# Fitting a minibinder to a phosphotransferase IIB component

A phenylalanine near the start of a helix, just after two glycines, marks the binding site on the lichenan-specific phosphotransferase enzyme IIB component from Bacillota.

Target sequence: MKIVLCCAGGFSTTMLMDSMKNTIKKSEKLKEKDFKFIAIPVDILESEVEGCDAVVVGPQIAHKLDYIKSIIDPHEIPYVVVDKETYGKMDGATVLKKVLIECKKADMKKIK

Starting minibinder, 90 residues: SIMSEIDELERGIHELLPDQHPVVTKFFRFLRKDYREASKMSLRELEAQAQDFLDFMSIMLAGVPKKIAEREYNRLKRILDKMLEEKRAQ

Folding the sequences together gives this model.
């Protein structure tokens, strides 16, 4: 599962990504080998849509959501916009849970 | 010094956010790392990182009374401006 984190960049994206990875490490159900995390500036999102299973959108760039959707909606890639409270706490468990829910919804739409 | 200003700011933020010590500790660890390694960064990279620090501070302090949050944001901004001035002087 390839999860792309779109933020303005920098340390805060790294902190969120590490929190999500740590949630997986502590899980008995989830395996680290099943996940790939890539943190990118929004400007290069189009180059990362291949094989992308979900996009995480930071609150700093939530105003660019229409642009992000223009790139990911044609590929039917689900997304999560992280609210400021969740982001400020670096609550990677809540973000990961929302991502998995959206991925499951997207998979259910593709089942014949 | 810039380092002593960072230390004073961190103490103040820990007092304001007692339920978020790990997040605050990590924030200041990254801030100190960027200050120590500023010579290895371009000015544009340091400016982008400075903006990320300011944006996250604003988010982290969202539940703090406005006047207090603005005071701490401005303290951080002053520290970051000093770091950028030092970089420009190189």
């Amino acid at each position: 599962m390839k999860i792309v984190l779109c933020c303005a960049g920098g340390f805060s994206t790294t902190m969120l990504m590490d929190s999500m990875k740590n949630t997986i490490k502590k899980s008995e159900k989830l395996k680290e080998k099943d996940f790939k995390f890539i943190a990118i500036p929004v400007d290069i999102l189009e180059s990362e849509v291949e094989g992308c299973d979900a996009v995480v959108v930071g609150p700093q760039i939530a105003h660019k959501l229409d642009y992000i959707k223009s790139i990911i909606d044609p590929h039917e890639i689900p997304y999560v916009v992280v609210d400021k409270e969740t982001y400020g706490k670096m609550d990677g468990a809540t973000v990961l849970k929302k991502v998995l829910i959206e991925c499951k919804k997207a998979d259910m739409k593709k089942i014949k | 010094s810039i380092m002593s200003e960072i230390d004073e700011l961190e103490r103040g933020i820990h007092e304001l956010l007692p339920d978020q010590h790990p997040v605050v500790t990590k924030f200041f660890r990254f801030l100190r790392k960027d200050y120590r390694e500023a010579s290895k960064m371009s000015l544009r990279e340091l400016e982008a990182q400075a903006q990320d620090f300011l944006d996250f501070m604003s988010i982290m302090l969202a539940g703090v009374p406005k006047k207090i949050a603005e005071r701490e944001y401005n303290r951080l901004k002053r520290i970051l401006d000093k770091m950028l001035e030092e970089k420009r002087a190189q």

All structures and effects described here come from computation, not from experiment.

The binder faces the target with helices 2 and 3, setting F27, F30, F53 and F56 around target F11. Each candidate is made from, and compared with, the best design so far, called the reference.

## 1. Q20N

What happens when Q20N shortens a binder loop residue by one carbon?

Prediction: Affinity falls sharply. Q20 rests against target K89, but the edited binder cannot be placed reliably on the target, so its contacts offer no explanation.

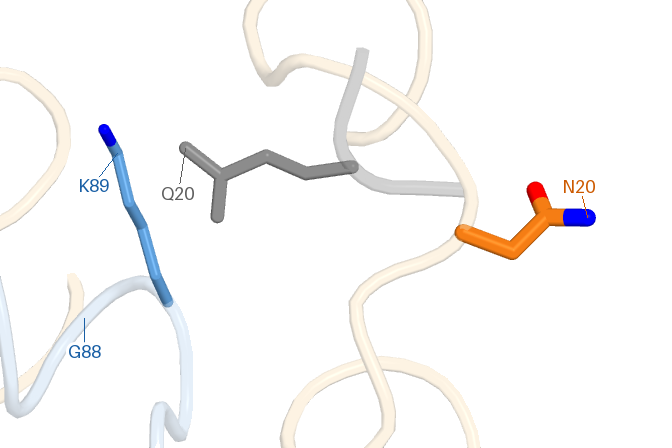
Q20N overlaid on the reference pose near target G88 and K89, with the old side chain gray, the new one orange and target residues blue. Only one of the repeated predictions is pictured each time, with dashes for its possible hydrogen bonds; the description keeps to bonds found in a majority of the models.

## 2. F53V

How does F53V, trading a ring for a small branched side chain in helix 3, affect the binder?

Prediction: The edit is expected to help, and this candidate becomes the reference. Valine still touches target F11. On binder helix 2, F27 reaches target M15, while F30 meets target D18 and R29 forms a salt bridge with it. Binder F56 loses target F11, and I59 loses target K84. The smaller residue may let the binder settle toward helix 2.

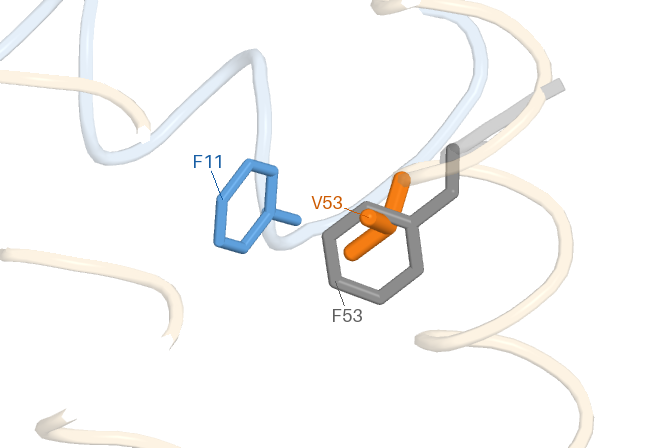
F53V beside target F11.

## 3. F27M

What does a flexible side chain in helix 2, F27M, do?

Prediction: It is expected to hurt badly. Methionine keeps the contact with target F11 but loses target M15, and binder K26 and R29 lose their salt bridges to target D18. Gains elsewhere apparently cannot offset a looser helix 2.

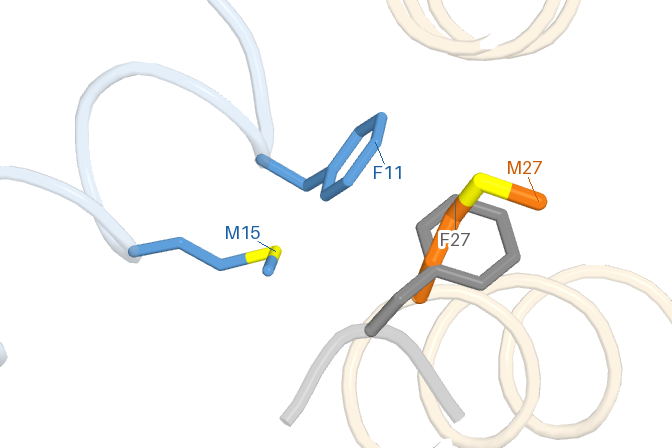
F27M with target F11 and M15.

## 4. G12Q

Does G12Q, adding a side chain in helix 1, matter?

Prediction: The edit is tolerated, with about the same modelled affinity, and is not carried forward. Neither residue makes lasting contact with the target.

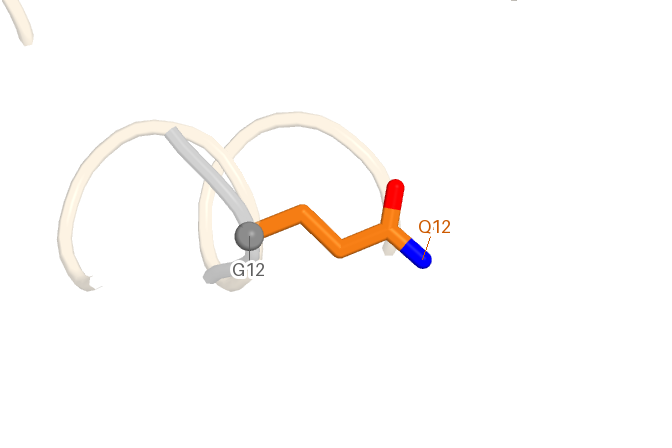
G12Q, with no target residue near enough to show.

## 5. D52Y

What follows when D52Y replaces an acid in helix 3 with an aromatic ring?

Prediction: Binding weakens greatly. D52 hydrogen-bonds to the backbone of target F11 and S12 and to the S12 side chain, whereas the tyrosine variant finds no dependable binding position. A carboxylate suits the exposed backbone NH groups at the start of a helix, which probably explains the loss.

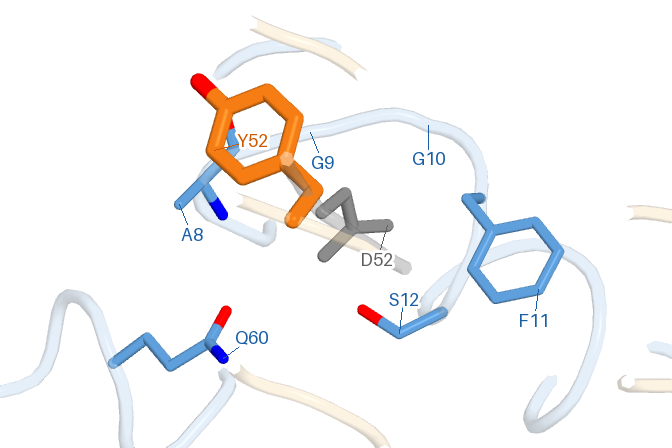
D52Y among target A8, G9, G10, F11, S12 and Q60.

## 6. Q20N and V53Y

How does the loop edit Q20N fare together with V53Y in helix 3?

Prediction: Affinity rises, and both edits enter the reference. Where Q20 only grazes target G88 and K89, N20 hydrogen-bonds to the G88 backbone. Y53, like valine, lies against target F11. Binder D55, F56 and I59 gain target Q60, F11 and K84 respectively, while the salt bridges to target D18 disappear. The fit seems to shift toward helix 3. Q20N is damaging in candidate 1 and V53Y is untested alone, so the credit belongs to the pair.

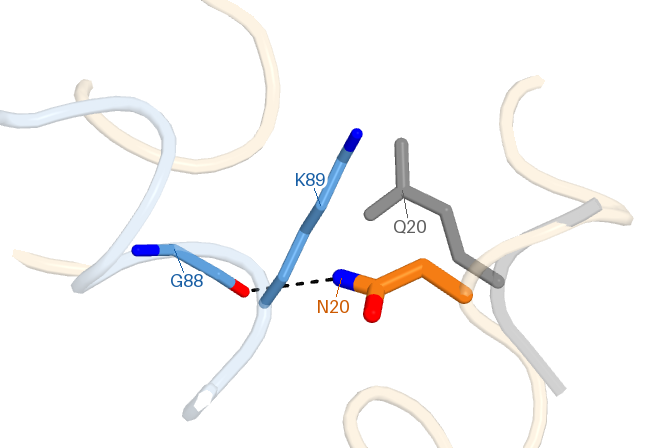
Q20N beside target G88 and K89.

## 7. F30E

What is the effect of F30E, which puts a charge on helix 2?

Prediction: The edit is damaging. F30 spans target F11, T14 and M15, while glutamate holds none of them steadily. A carboxylate is probably a poor partner for this largely nonpolar patch.

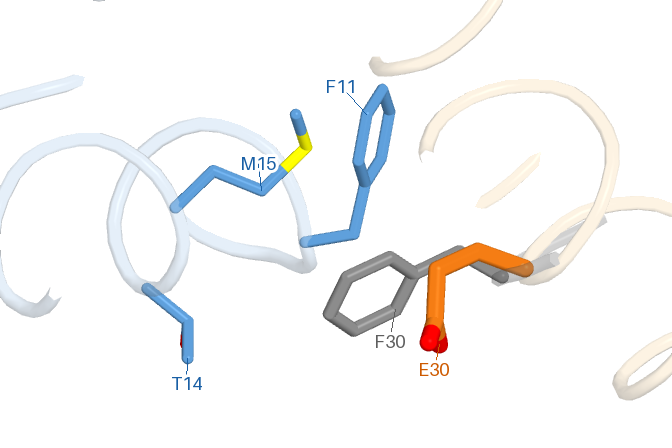
F30E with target F11, T14 and M15.

## 8. F30L

How does a nonpolar replacement, F30L, compare with the reference?

Prediction: Affinity falls steeply. Leucine retains target F11 but not T14 or M15, suggesting that this position needs reach as well as hydrophobicity.

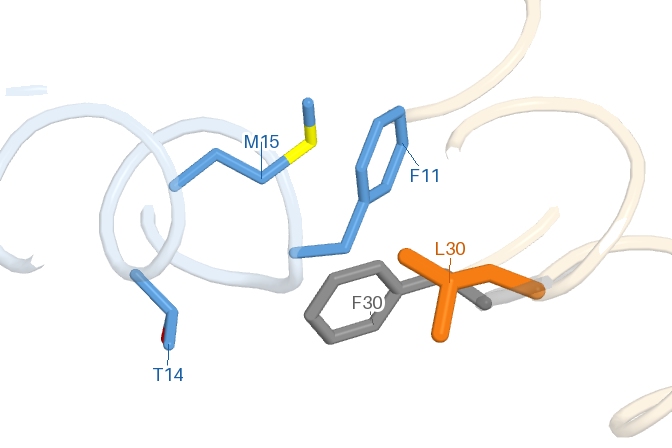
F30L near target F11, T14 and M15.

## 9. F30I

What about F30I, which branches closer to the backbone?

Prediction: This edit is also expected to hurt greatly. Isoleucine touches only target F11, and seems unable to cover the surface that the flat ring does.

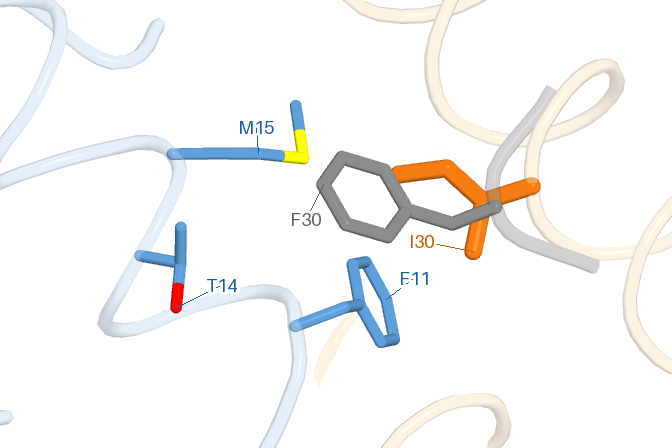
F30I alongside target F11, T14 and M15.

## 10. D52Y

How does D52Y behave now that the binder carries N20 and Y53?

Prediction: It weakens binding. This time tyrosine settles against target A8, G10 and F11 and keeps hydrogen bonds to target S12. However, aspartate's bond to the F11 backbone is gone, as is the one from binder Q49, and binder Y53 leaves F11. The bulky ring may displace its neighbours.

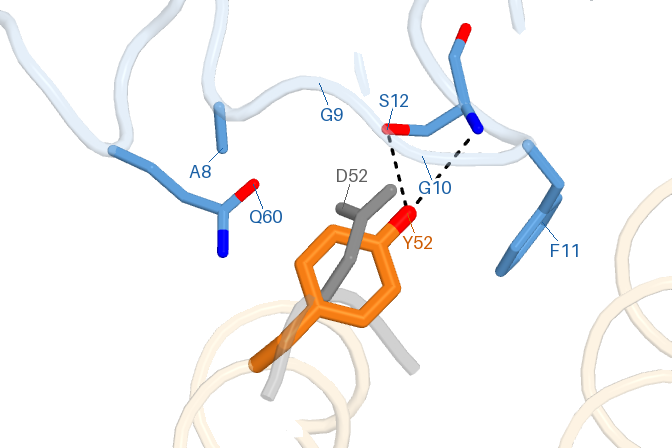
D52Y with target A8, G9, G10, F11, S12 and Q60.

## 11. G12A and N20R

What comes of pairing G12A in helix 1 with N20R in the loop?

Prediction: The pair is highly damaging. Arginine lies against target K89, bringing like charges together, and gives up asparagine's hydrogen bond to target G88. Binder position 12 still has no steady contact, so N20R is the likelier cause, though it is not tested separately.

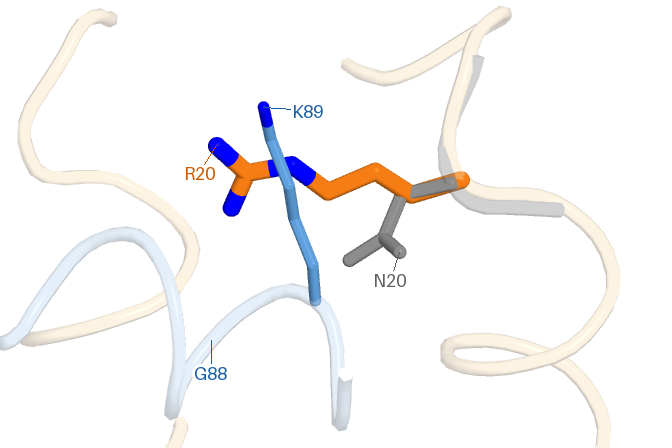
N20R near target G88 and K89.

## 12. F27W

How does the binder respond to a larger ring in helix 2, F27W?

Prediction: Binding becomes far weaker. Both rings touch target F11, but with tryptophan, binder Q49 loses its bond to the F11 backbone. Crowding is a possible cause, and a restored salt bridge from binder K26 to target D18 does not compensate.

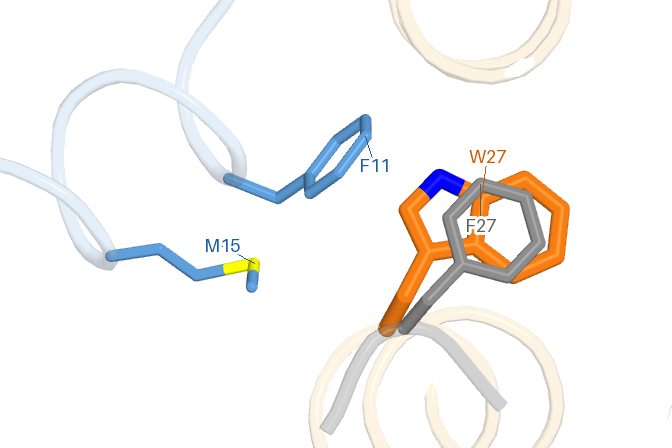
F27W beside target F11 and M15.

## 13. F30M

What does the long, flexible side chain of F30M bring?

Prediction: Affinity drops a long way. Methionine only brushes target F11 and misses T14 and M15. Every replacement tried here loses those two contacts, though the contacts do not explain why glutamate costs less than the nonpolar residues.

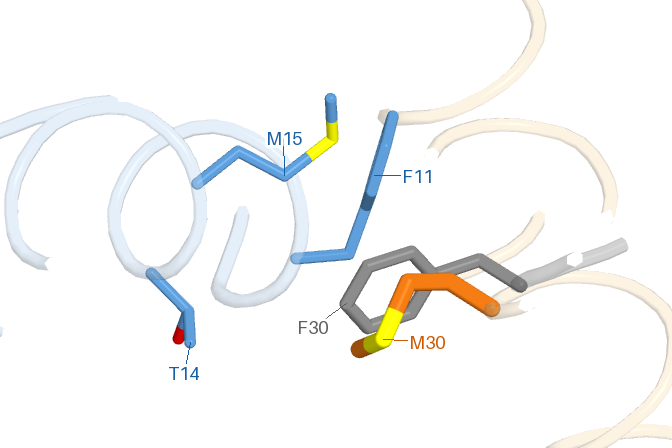
F30M with target F11, T14 and M15.

## 14. Q49F and I59H

What happens when Q49F and I59H add two rings to helix 3?

Prediction: Together they are expected to hurt severely. F49 loses glutamine's hydrogen bond to the target F11 backbone and finds no steady partner, while binder D52 loses the target S12 backbone. H59 keeps target K84 and exchanges target Q60 for P59 and Y87. The lost hydrogen bonds are a plausible cause, but either edit could contribute.

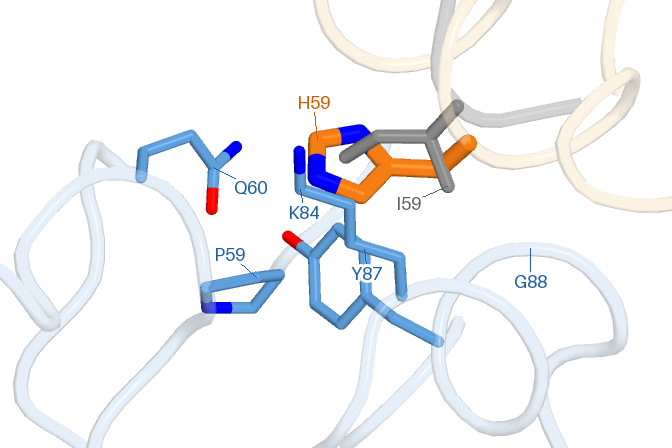
I59H among target P59, Q60, K84, Y87 and G88.

## 15. F56S

How does F56S, a small polar residue in helix 3, fare?

Prediction: Affinity falls heavily. F56 contacts target F11, S12, Y87, G88 and M90, bridging two parts of the site. Serine touches F11 and hydrogen-bonds to Y87, but probably leaves much of that space unfilled.

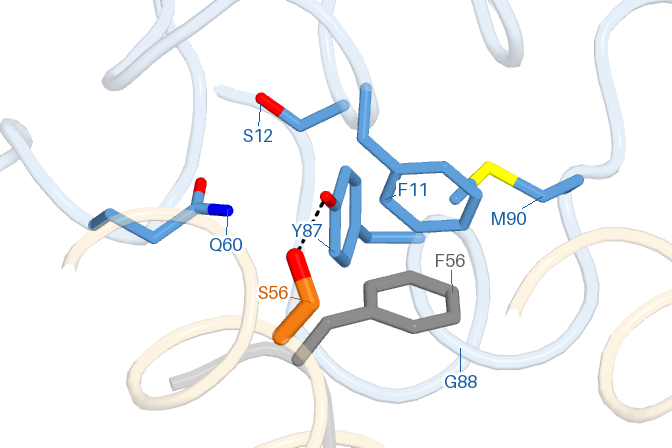
F56S with target F11, S12, Q60, Y87, G88 and M90.

## 16. Y53W

What results from enlarging a helix 3 ring with Y53W?

Prediction: The edit is very damaging. Tryptophan still meets target F11, but binder Q49 loses its bond to that residue's backbone, and D52 loses its backbone bonds to target F11 and S12. The extra bulk may push these polar groups out of position.

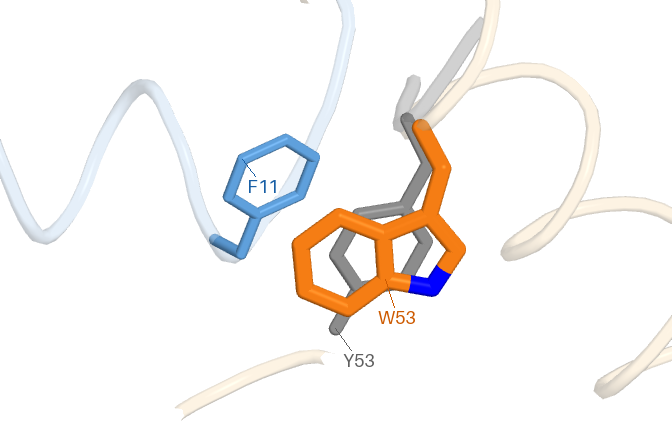
Y53W beside target F11.

## 17. F27M

What does F27M do with N20 and Y53 in place?

Prediction: It strengthens binding, giving a new reference. Methionine takes over the ring's contact with target F11, and binder I59 gains target P59 and Y87. In candidate 3 the same edit costs a contact with target M15 and salt bridges to target D18, but here these are already absent. A flexible side chain may also fit better in the company of bulky Y53 than of V53.

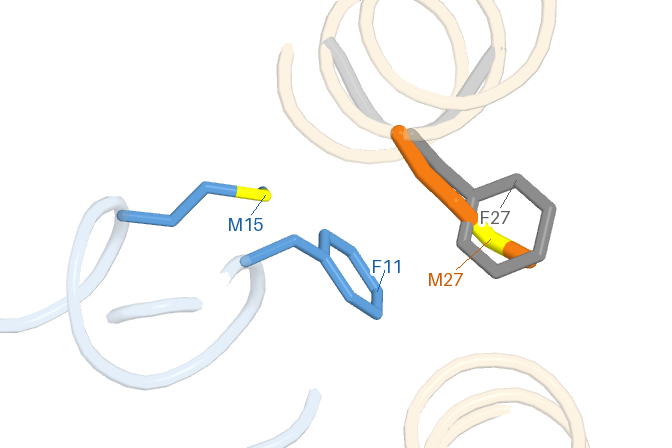
F27M near target F11 and M15.

## 18. M27L and F56M

How do M27L in helix 2 and F56M in helix 3 act together?

Prediction: They are expected to hurt. L27 still touches target F11, and M56 keeps the ring's partners except target S12, but binder I59 loses target P59 and Y87. Either change of shape could be responsible.

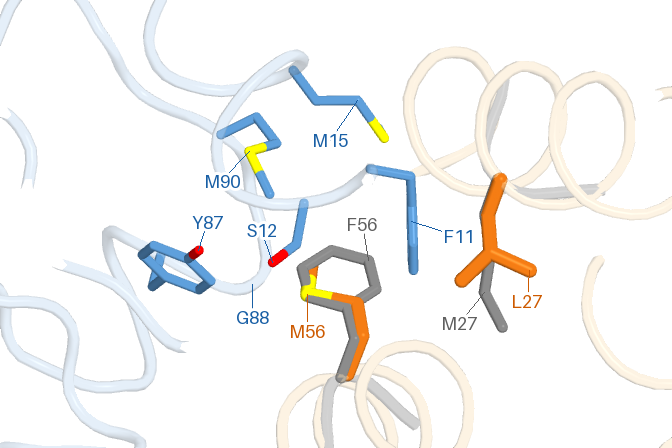
M27L and F56M with target F11, S12, M15, Y87, G88 and M90.

## 19. D19L

What happens when D19L makes an acidic loop residue nonpolar?

Prediction: Affinity falls. Neither residue steadily touches the target, although binder I59 again loses target P59 and Y87. Direct contacts do not explain the result; a change in loop shape is one possibility.

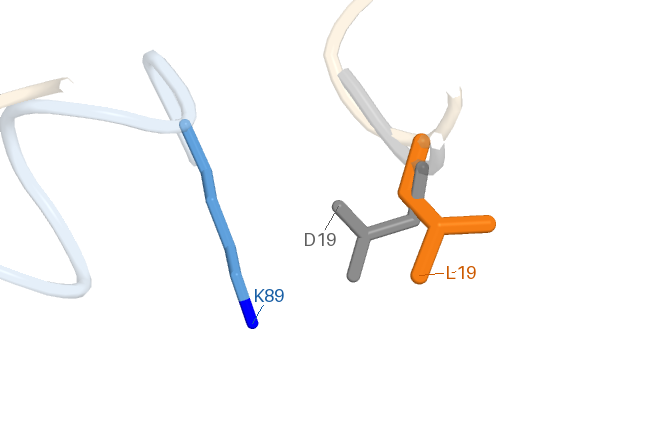
D19L near target K89.

## The resulting design

Candidate 17 is the best overall, differing from the start by Q20N, F27M and F53Y. Its predicted binding is far stronger than that of the starting design, and its interface is modelled with confidence.

Final sequence: SIMSEIDELERGIHELLPDNHPVVTKMFRFLRKDYREASKMSLRELEAQAQDYLDFMSIMLAGVPKKIAEREYNRLKRILDKMLEEKRAQ

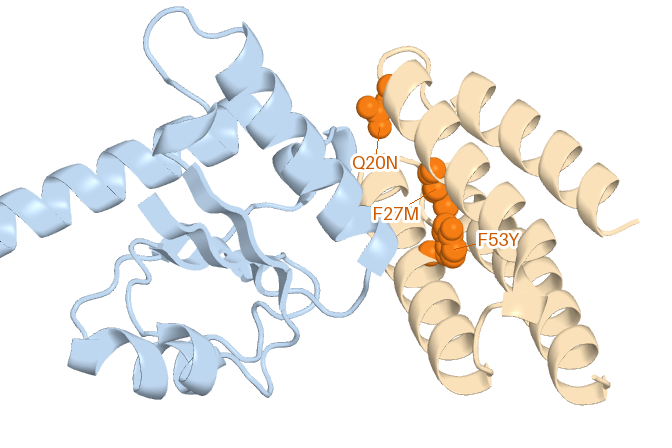
The whole final complex, with the target pale blue, the binder pale orange and side chains that differ from the start as orange spheres.

## What this target wants

The predictions favor a close-fitting, largely nonpolar enclosure for target F11. Phenylalanine is preferred at binder position 30, where it also covers target T14 and M15, and at position 56, where it extends to target Y87, G88 and M90. Binder Y53 and M27 complete the enclosure, although methionine helps only in the design carrying N20 and Y53.

They also favor polar side chains that meet the target's backbone: binder D52 and Q49 at the start of the helix bearing target F11, and, alongside Y53, binder N20 at target G88. Binder I59 adds packing against target P59, Q60, K84 and Y87.

The edits to avoid, by these predictions, are tryptophan at binder position 27 or 53, tyrosine at 52, loss of the ring at 30 or 56, and leucine at 19. Because the same edit can hurt in one design and help in another, it is worth retesting once the rest of the interface changes.